# Side-chain swaps in a minibinder against a reverse transcriptase homolog

The target is a reverse transcriptase homolog from Oscillatoriophycideae.

Target sequence: MVVILKPLDDADKILKDIQEFLAIRGLKVSERKTKLLLATDGFDFLGWHFKVQTNGKFRCVPSKDNYKAFRQKVKEIVNCSNYGARAKAEKLAPLVRGWRNYHRYCRMDSSRFSLWRTAHRAFKVFNKEKKLNRYTATELIKKAFPAVPYSENRYVNVKGNKSPYDGDEVYWSKRNSKLYDGATSKMY

Starting binder sequence: NIIDKYFGLSPEEFLREVVKSGYSLADVLNEIFESDDKEYRELFKRLDKFIDEKGDDWVYEIEEE

The predicted pose of the binder on its target:
């Protein structure tokens, strides 16, 4: 459970109130797992990392541990000597799909780069396999990490004080057109 | 296109300019990687090496700037 406090809130009083509320239901707050943090310090929750940047922008990305676990799962499939590259690609596809679905509301540019870099590392392994060429290895990677449409509900990293919700339709129409100009359907 | 526009920059400058332009690094890097153009393939090798040396965390930082 995550509770968002105003700067002047009394965290100890609020914690006590939460403990009393839960006690009516026979529940307790774990002292070991309870932390008080500034939003600008960032925190992990449910495999996501949440942070308010110093410029005031909110960000949500995969947590370091969740990303590390994903990369390890990909590495285990890619390096398994029991499978050829085609079988590896078939096993990777559902893993990649699950990763994308779980993180679809995260800042996708950072998540897309992580996916692309992971895919490229897998490509290097496939490209070294006997009887594969660069083209065939690339096609197998495209099956494992297929292109998906760019979602309008994805968080877009935009510098300055602009917001997707500021009502500036002219600015956002131009910005979105630029983003789609060469990338309306993206592999990563 | 944006790749040709920044082609002569250092790897760091190239990546920063792509981010500033609002394009996805993944899309741009993949387009360079898939090209049959000899100069694009050499550019990709320099970019790939630079990213390996800097680490993925550096890329995440410039995307947040």
């Amino acid at each position: 459970m995550v509770v968002i406090l105003k700067p002047l809130d009394d965290a100890d009083k609020i914690l006590k109130d939460i403990q009393e509320f839960l006690a009516i239901r026979g529940l307790k707050v774990s002292e070991r797992k309870t932390k008080l943090l500034l939003a600008t310090d960032g925190f992990d929750f449910l495999g996501w990392h949440f942070k308010v940047q110093t410029n005031g922008k909110f960000r949500c990305v995969p947590s370091k541990d969740n990303y590390k676990a994903f990369r390890q799962k990909v590495k285990e499939i890619v390096n398994c000597s029991n499978y050829g590259a085609r079988a590896k690609a078939e096993k990777l596809a559902p893993l990649v799909r699950g990763w994308r679905n779980y993180h679809r509301y995260c800042r996708m540019d950072s998540s897309r780069f992580s996916l692309w870099r992971t895919a490229h590392r897998a490509f290097k392994v496939f490209n070294k396999e006997k009887k594969l060429n660069r083209y065939t290895a690339t096609e197998l990677i495209k099956k494992a990490f297929p292109a998906v449409p760019y979602s309008e509900n994805r968080y877009v990293n935009v510098k300055g004080n602009k917001s997707p919700y500021d009502g500036d339709e002219v600015y956002w129409s131009k910005r979105n057109s630029k983003l789609y100009d060469g990338a309306t359907s993206k592999m990563y | 296109n944006i790749i040709d526009k920044y082609f002569g920059l250092s790897p760091e400058e190239f990546l920063r300019e792509v981010v500033k332009s609002g394009y996805s690094l993944a899309d741009v890097l993949n387009e360079i990687f898939e090209s049959d153009d000899k100069e694009y393939r050499e550019l990709f090798k320099r970019l790939d090496k630079f990213i390996d040396e800097k680490g993925d965390d550096w890329v995440y930082e410039i995307e947040e700037e």

All structures here are computer models, and every effect on binding is predicted from their interfaces rather than measured.

## 1. R41E + D52Q

Binder R41 lies against the similarly charged target R134, while D52 forms salt bridges with target R117 and K124. The mutant is predicted to bind far more weakly than the starting design, which remains the running best. It cannot be placed reliably on the target. Losing the charge at 52 may outweigh any relief of repulsion at 41, but the effects are not separated.

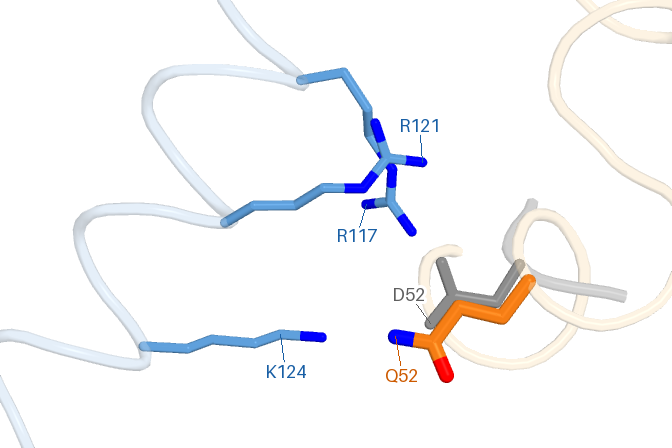
D52Q overlaid on the earlier pose near target R117, R121 and K124, with the old side chain gray, the new one orange and target residues blue. In every panel, a dashed line is a polar contact in that particular model; some don't hold up in repeat predictions, and the text doesn't count them.

## 2. I51K + E64N

Binder I51 rests against target F113 and R117, and E64 pairs with target R59 and R107. Predicted affinity falls sharply, and no dependable pose emerges. Lysine plausibly fits badly because it replaces a hydrophobic contact with a positive charge beside an arginine, while asparagine gives up a complementary charge.

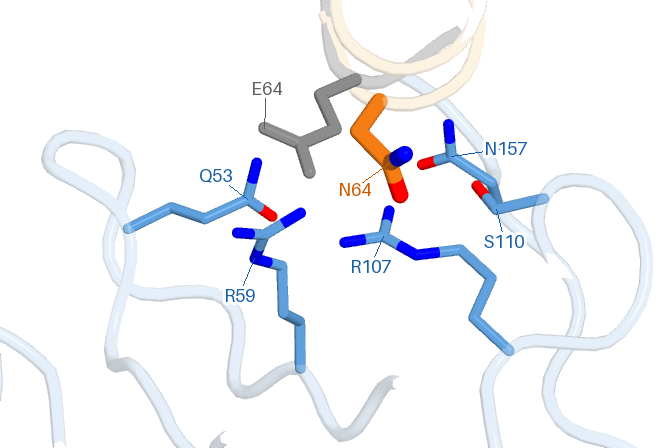
E64N overlaid on the earlier pose, near target Q53, R59 and R107.

## 3. E34D + F44I + E65I

Binder E34 pairs with target K142, F44 contacts target W116 and H120, and E65 has no steady partner. Together the swaps are predicted to weaken binding. D34 keeps the salt bridge, and I44 reaches only W116. Binder A26 loses its packing against that tryptophan and N30 its hydrogen bond to it, so a looser fit around W116 may outweigh the contacts gained elsewhere.

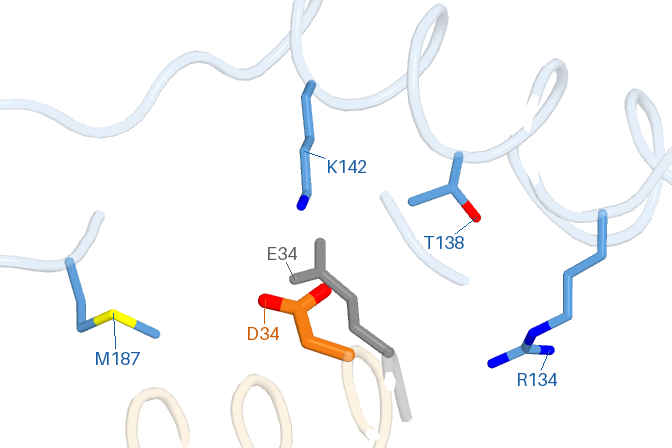
E34D with target R134, T138, K142 and M187.

## 4. L25Y + E63K + E65K

Binder L25 grazes target F113, E63 hydrogen-bonds to target S110, and E65 makes no lasting contact. Predicted binding is weaker, and the binder's placement is uncertain. Turning acids into lysines may be unfavorable against this largely basic surface, although the bulkier tyrosine could also contribute.

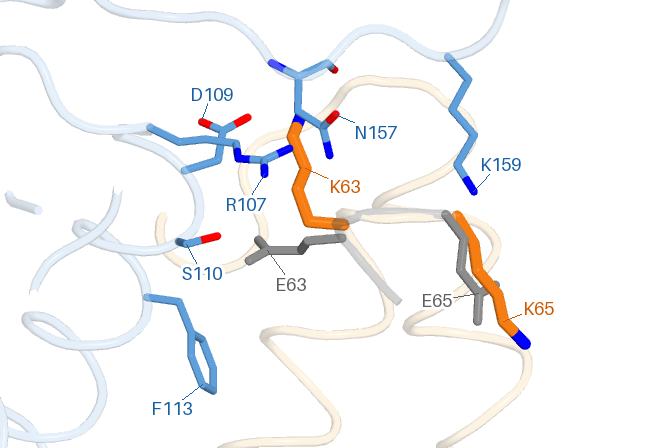
E63K + E65K overlaid on the earlier pose, near target R107, D109 and S110.

## 5. N30Q + K38P

Binder N30 hydrogen-bonds to target W116 and lies against it and Y188, while binder K38 has no regular partner. The mutant is predicted to bind more tightly and becomes the running best. Q30 retains the bond and packing with W116, and P38 makes no steady contact, so the contacts do not explain the gain. Glutamine's reach might improve the bond's geometry, or proline might stiffen the start of helix 4.

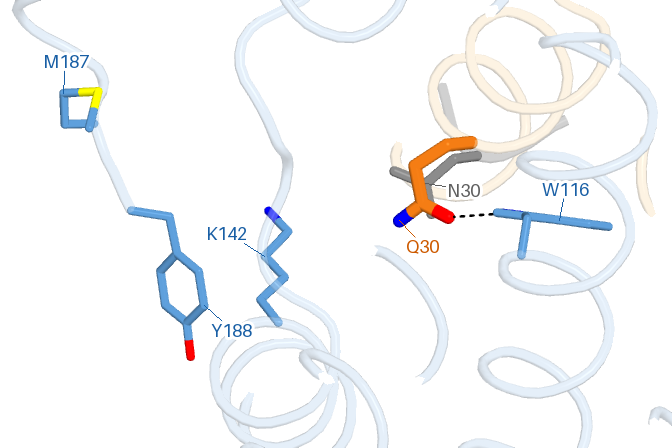
N30Q with target W116, K142, M187 and Y188.

## 6. L29V + D57V + E64V

In the new running best, L29 sits against target F113 and W116, D57 pairs with target K64, and E64 engages target Q53 and R59. These swaps are predicted to destabilize the complex severely. No reliable structure shows why. Valine may be too short to fill the space between the aromatic rings, and it cannot replace the salt bridges of either acid.

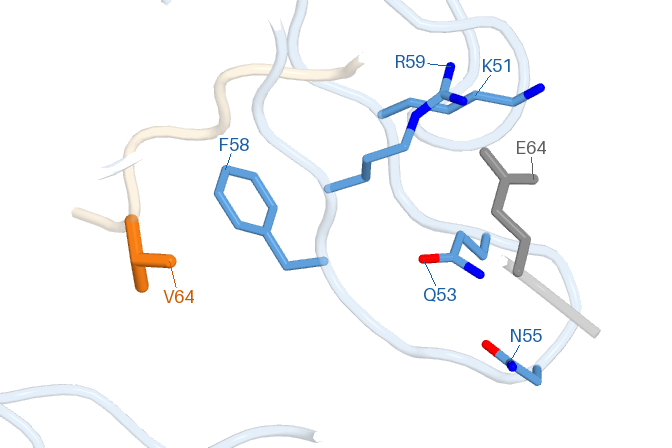
E64V overlaid on the earlier pose, near target K51, Q53 and R59.

## 7. Y23F + F33Y

Binder Y23 only brushes target D109 and K159. Binder F33 nestles among target H120, F123 and R134, with a backbone hydrogen bond to the arginine. Predicted affinity falls steeply. The pose shifts, leaving F23 faintly touching target R175, while Y33 keeps H120 and F123 but loses R134. The site around 33 may have no room for a hydroxyl, though that swap is not tested alone.

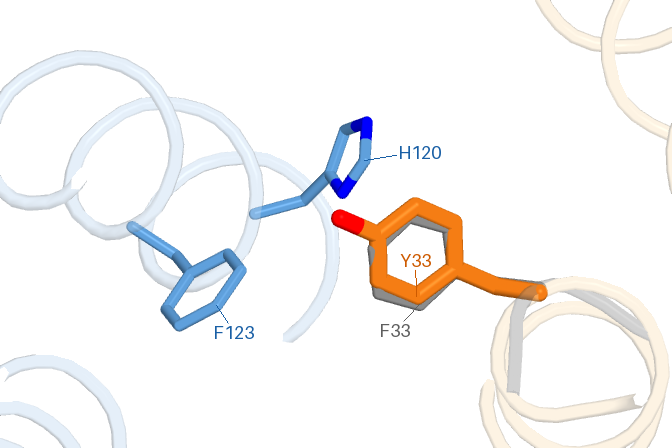
F33Y with target H120 and F123, the old binder overlaid on the new pose.

## 8. D57Y + E64Q

Binder D57 and E64 form salt bridges with target K64 and R59, respectively. Replacing both is predicted to weaken binding. In a shifted pose, Y57 hydrogen-bonds to the target backbone at P62 and K64 and lies along S63, K64 and Y67, while Q64 meets target K51 and V61. The movement may cost more than these contacts repay, since binder F33 loses its backbone bond to target R134.

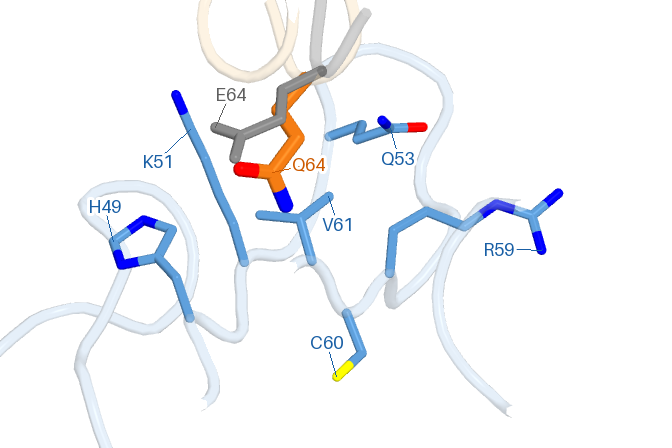
E64Q with target K51, R59 and V61, the old binder overlaid on the new pose.

## 9. F44L + Y60L + E61D

Binder F44 touches target W116 and H120, Y60 hydrogen-bonds to target S114, and E61 has no consistent contact. The combination is predicted to stabilize the complex, and all three swaps join the running best. L60 tucks against target Y67, S110 and F113, and D61 gains a salt bridge with target K64. Either could account for the improvement. L44 contacts only W116, as I44 did in mutant 3, suggesting that this position need not reach H120.

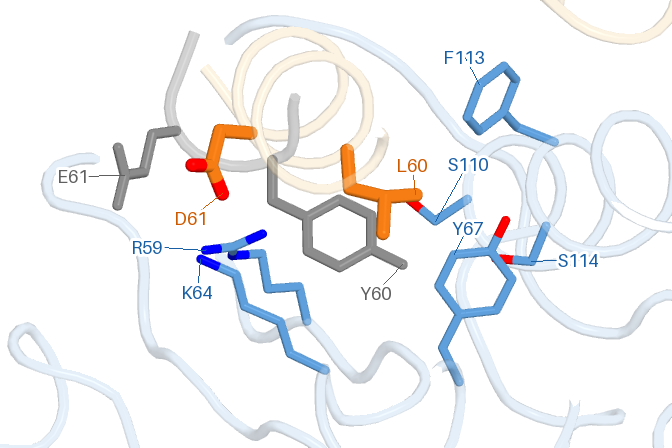
Y60L + E61D with target K64, Y67, S110, F113 and S114.

## 10. D27E + F33L + E63R

Binder D27 now pairs with target R112, F33 occupies its site at target H120, F123 and R134, and E63 sits beside the similarly charged target D109. Predicted binding is much weaker. E27 keeps its salt bridge and R63 gains one with D109, but L33 retains only the backbone bond to R134. With the charges apparently satisfied, lost aromatic packing is the likeliest cause.

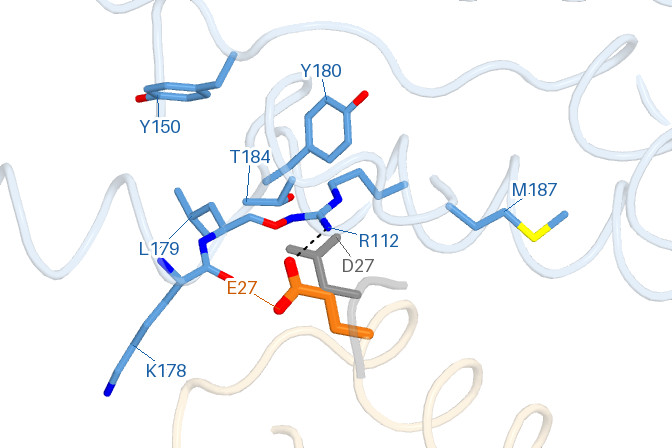
D27E with target R112, L179 and M187.

## 11. V19M + V59W + I62E

Binder V19 skims target K159, V59 leans on target F113, and I62 has no settled contact. The swaps are predicted to destabilize the complex. The binder adopts a different pose, with M19 against target R112, F113 and W116, W59 spread over a patch including target Y67 and F113, and E62 making a backbone hydrogen bond with target R107. The larger side chains may win local contacts at the expense of overall fit.

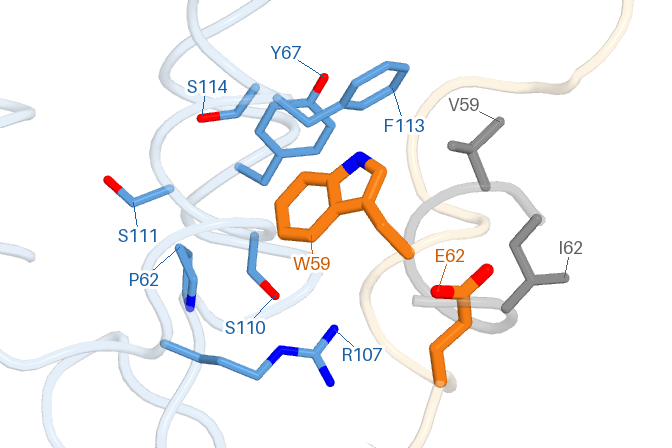
V59W + I62E with target P62, Y67, R107 and F113.

## 12. S24D + E63L

Binder S24 hydrogen-bonds to target D109. Binder E63 lies against that same acid and has a backbone hydrogen bond with target R107. Predicted affinity rises, making this mutant the running best. D24 forms a salt bridge with target R112, L63 contacts target D109 and F113, and binder L25 also settles against F113. Leucine probably relieves repulsion while extending the hydrophobic contact, although the new charge pair could matter as much.

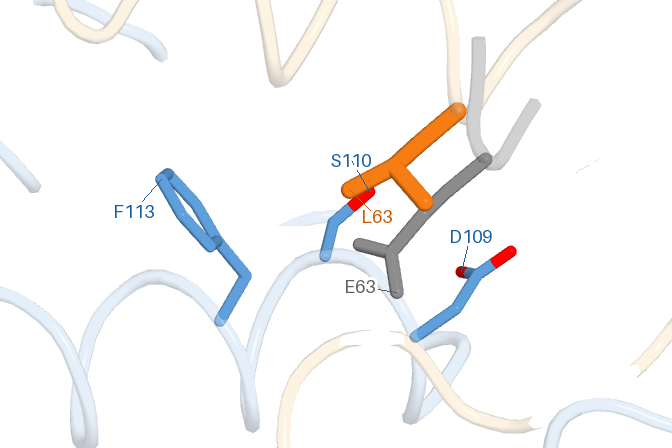
E63L with target D109, S110 and F113.

## 13. L29W + F33S + D56W

Binder L29 contacts target F113 and W116, and F33 touches target H120, F123, R134 and M187. Binder D56 hydrogen-bonds to target Y67 and pairs with target R71, R117 and R121. The mutant is predicted to bind far more weakly, and its pose is unresolved. Crowding at 29, a vacated aromatic site at 33 and lost charge at 56 are all plausible causes.

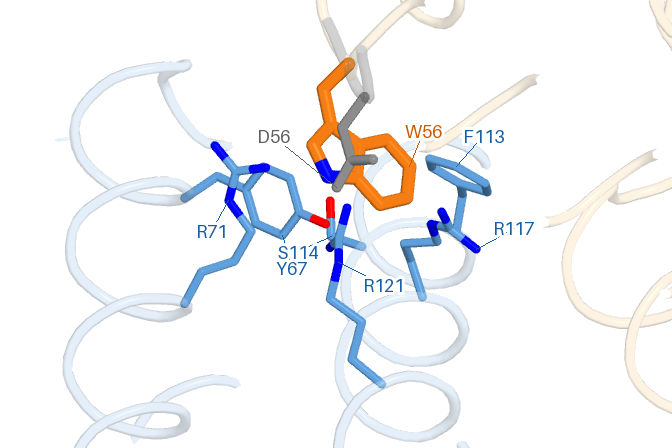
D56W overlaid on the earlier pose, near target Y67, R71, R117 and R121.

## 14. A26W + E34Q + L63H

Binder A26 fits against target R112, W116 and Y188, E34 hydrogen-bonds to target S185, and L63 touches target D109 and F113. These swaps are predicted to weaken binding greatly, leaving no trustworthy pose. Tryptophan is probably too large for the space alanine occupies, and the more polar histidine may be a poor substitute for leucine.

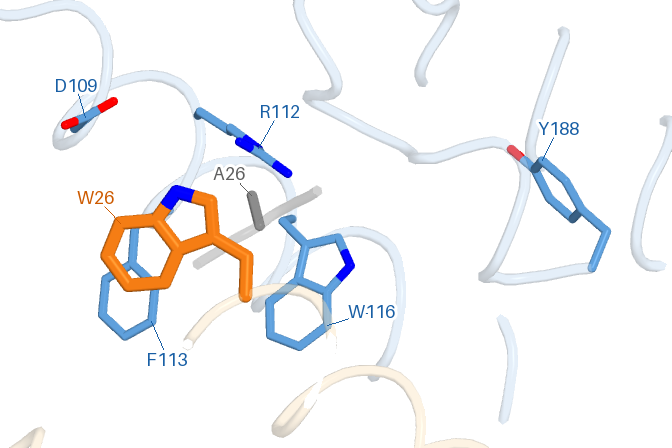
A26W with target R112, F113, W116 and Y188.

## 15. L25V + I51L

Binder L25 and I51 both contact target F113, and I51 also reaches target R117. Predicted affinity is essentially unchanged, so the running best stays. V25 and L51 keep the same partners, suggesting that these positions tolerate modest changes in aliphatic shape.

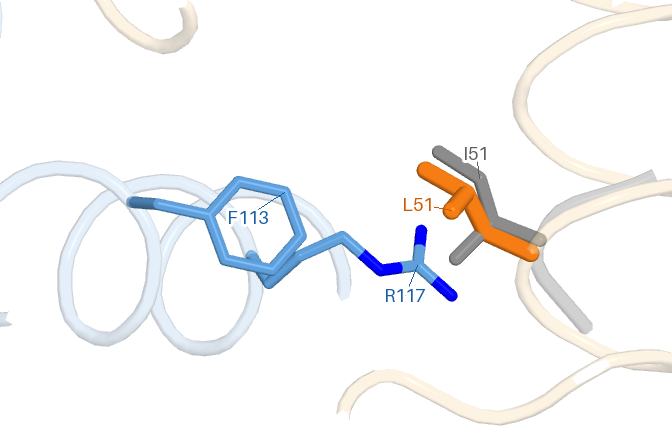
I51L with target F113 and R117.

## What the target wants from a binder

The best design is mutant 12, which carries S24D + N30Q + K38P + F44L + Y60L + E61D + E63L. It is predicted to bind far more tightly than the start, and its interface is modelled with confidence.

Final binder sequence: NIIDKYFGLSPEEFLREVVKSGYDLADVLQEIFESDDPEYRELLKRLDKFIDEKGDDWVLDILEE

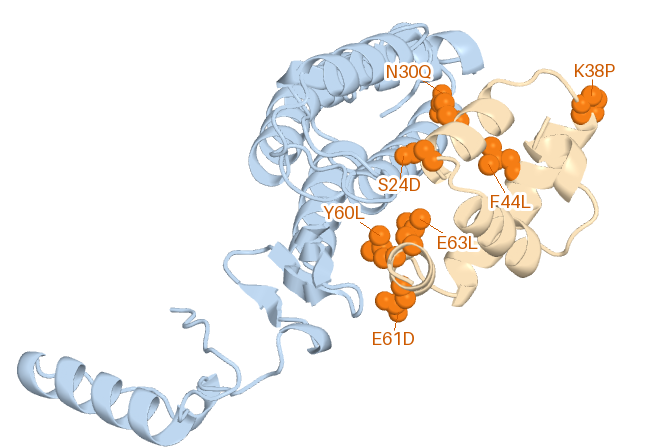
The whole final complex, with the target pale blue, the binder pale orange and the side chains that differ from the start as orange spheres.

The predictions favor compact aliphatic side chains over target F113 and W116: a small alanine at binder position 26, leucines at 29, 44, 60 and 63, and valine at 59, with some latitude at 25 and 51. Binder Q30 adds a hydrogen bond to W116. Phenylalanine is favored at 33, against target H120, F123 and R134, where every mutant carrying tyrosine, leucine or serine is predicted to bind far more weakly.

Around this core, the predictions favor acids facing basic residues: binder D24 and D27 toward target R112, binder D48, D52 and D56 toward the patch around target R117, and binder D61 toward target K64.

Because the swaps come in groups, preferences at single positions remain inferences. With that limit, the predictions argue against tryptophan in the snug positions 26, 29 and 59, lysine at 51, charged or polar side chains at 63, and removing the acids that face the target's arginines and lysines.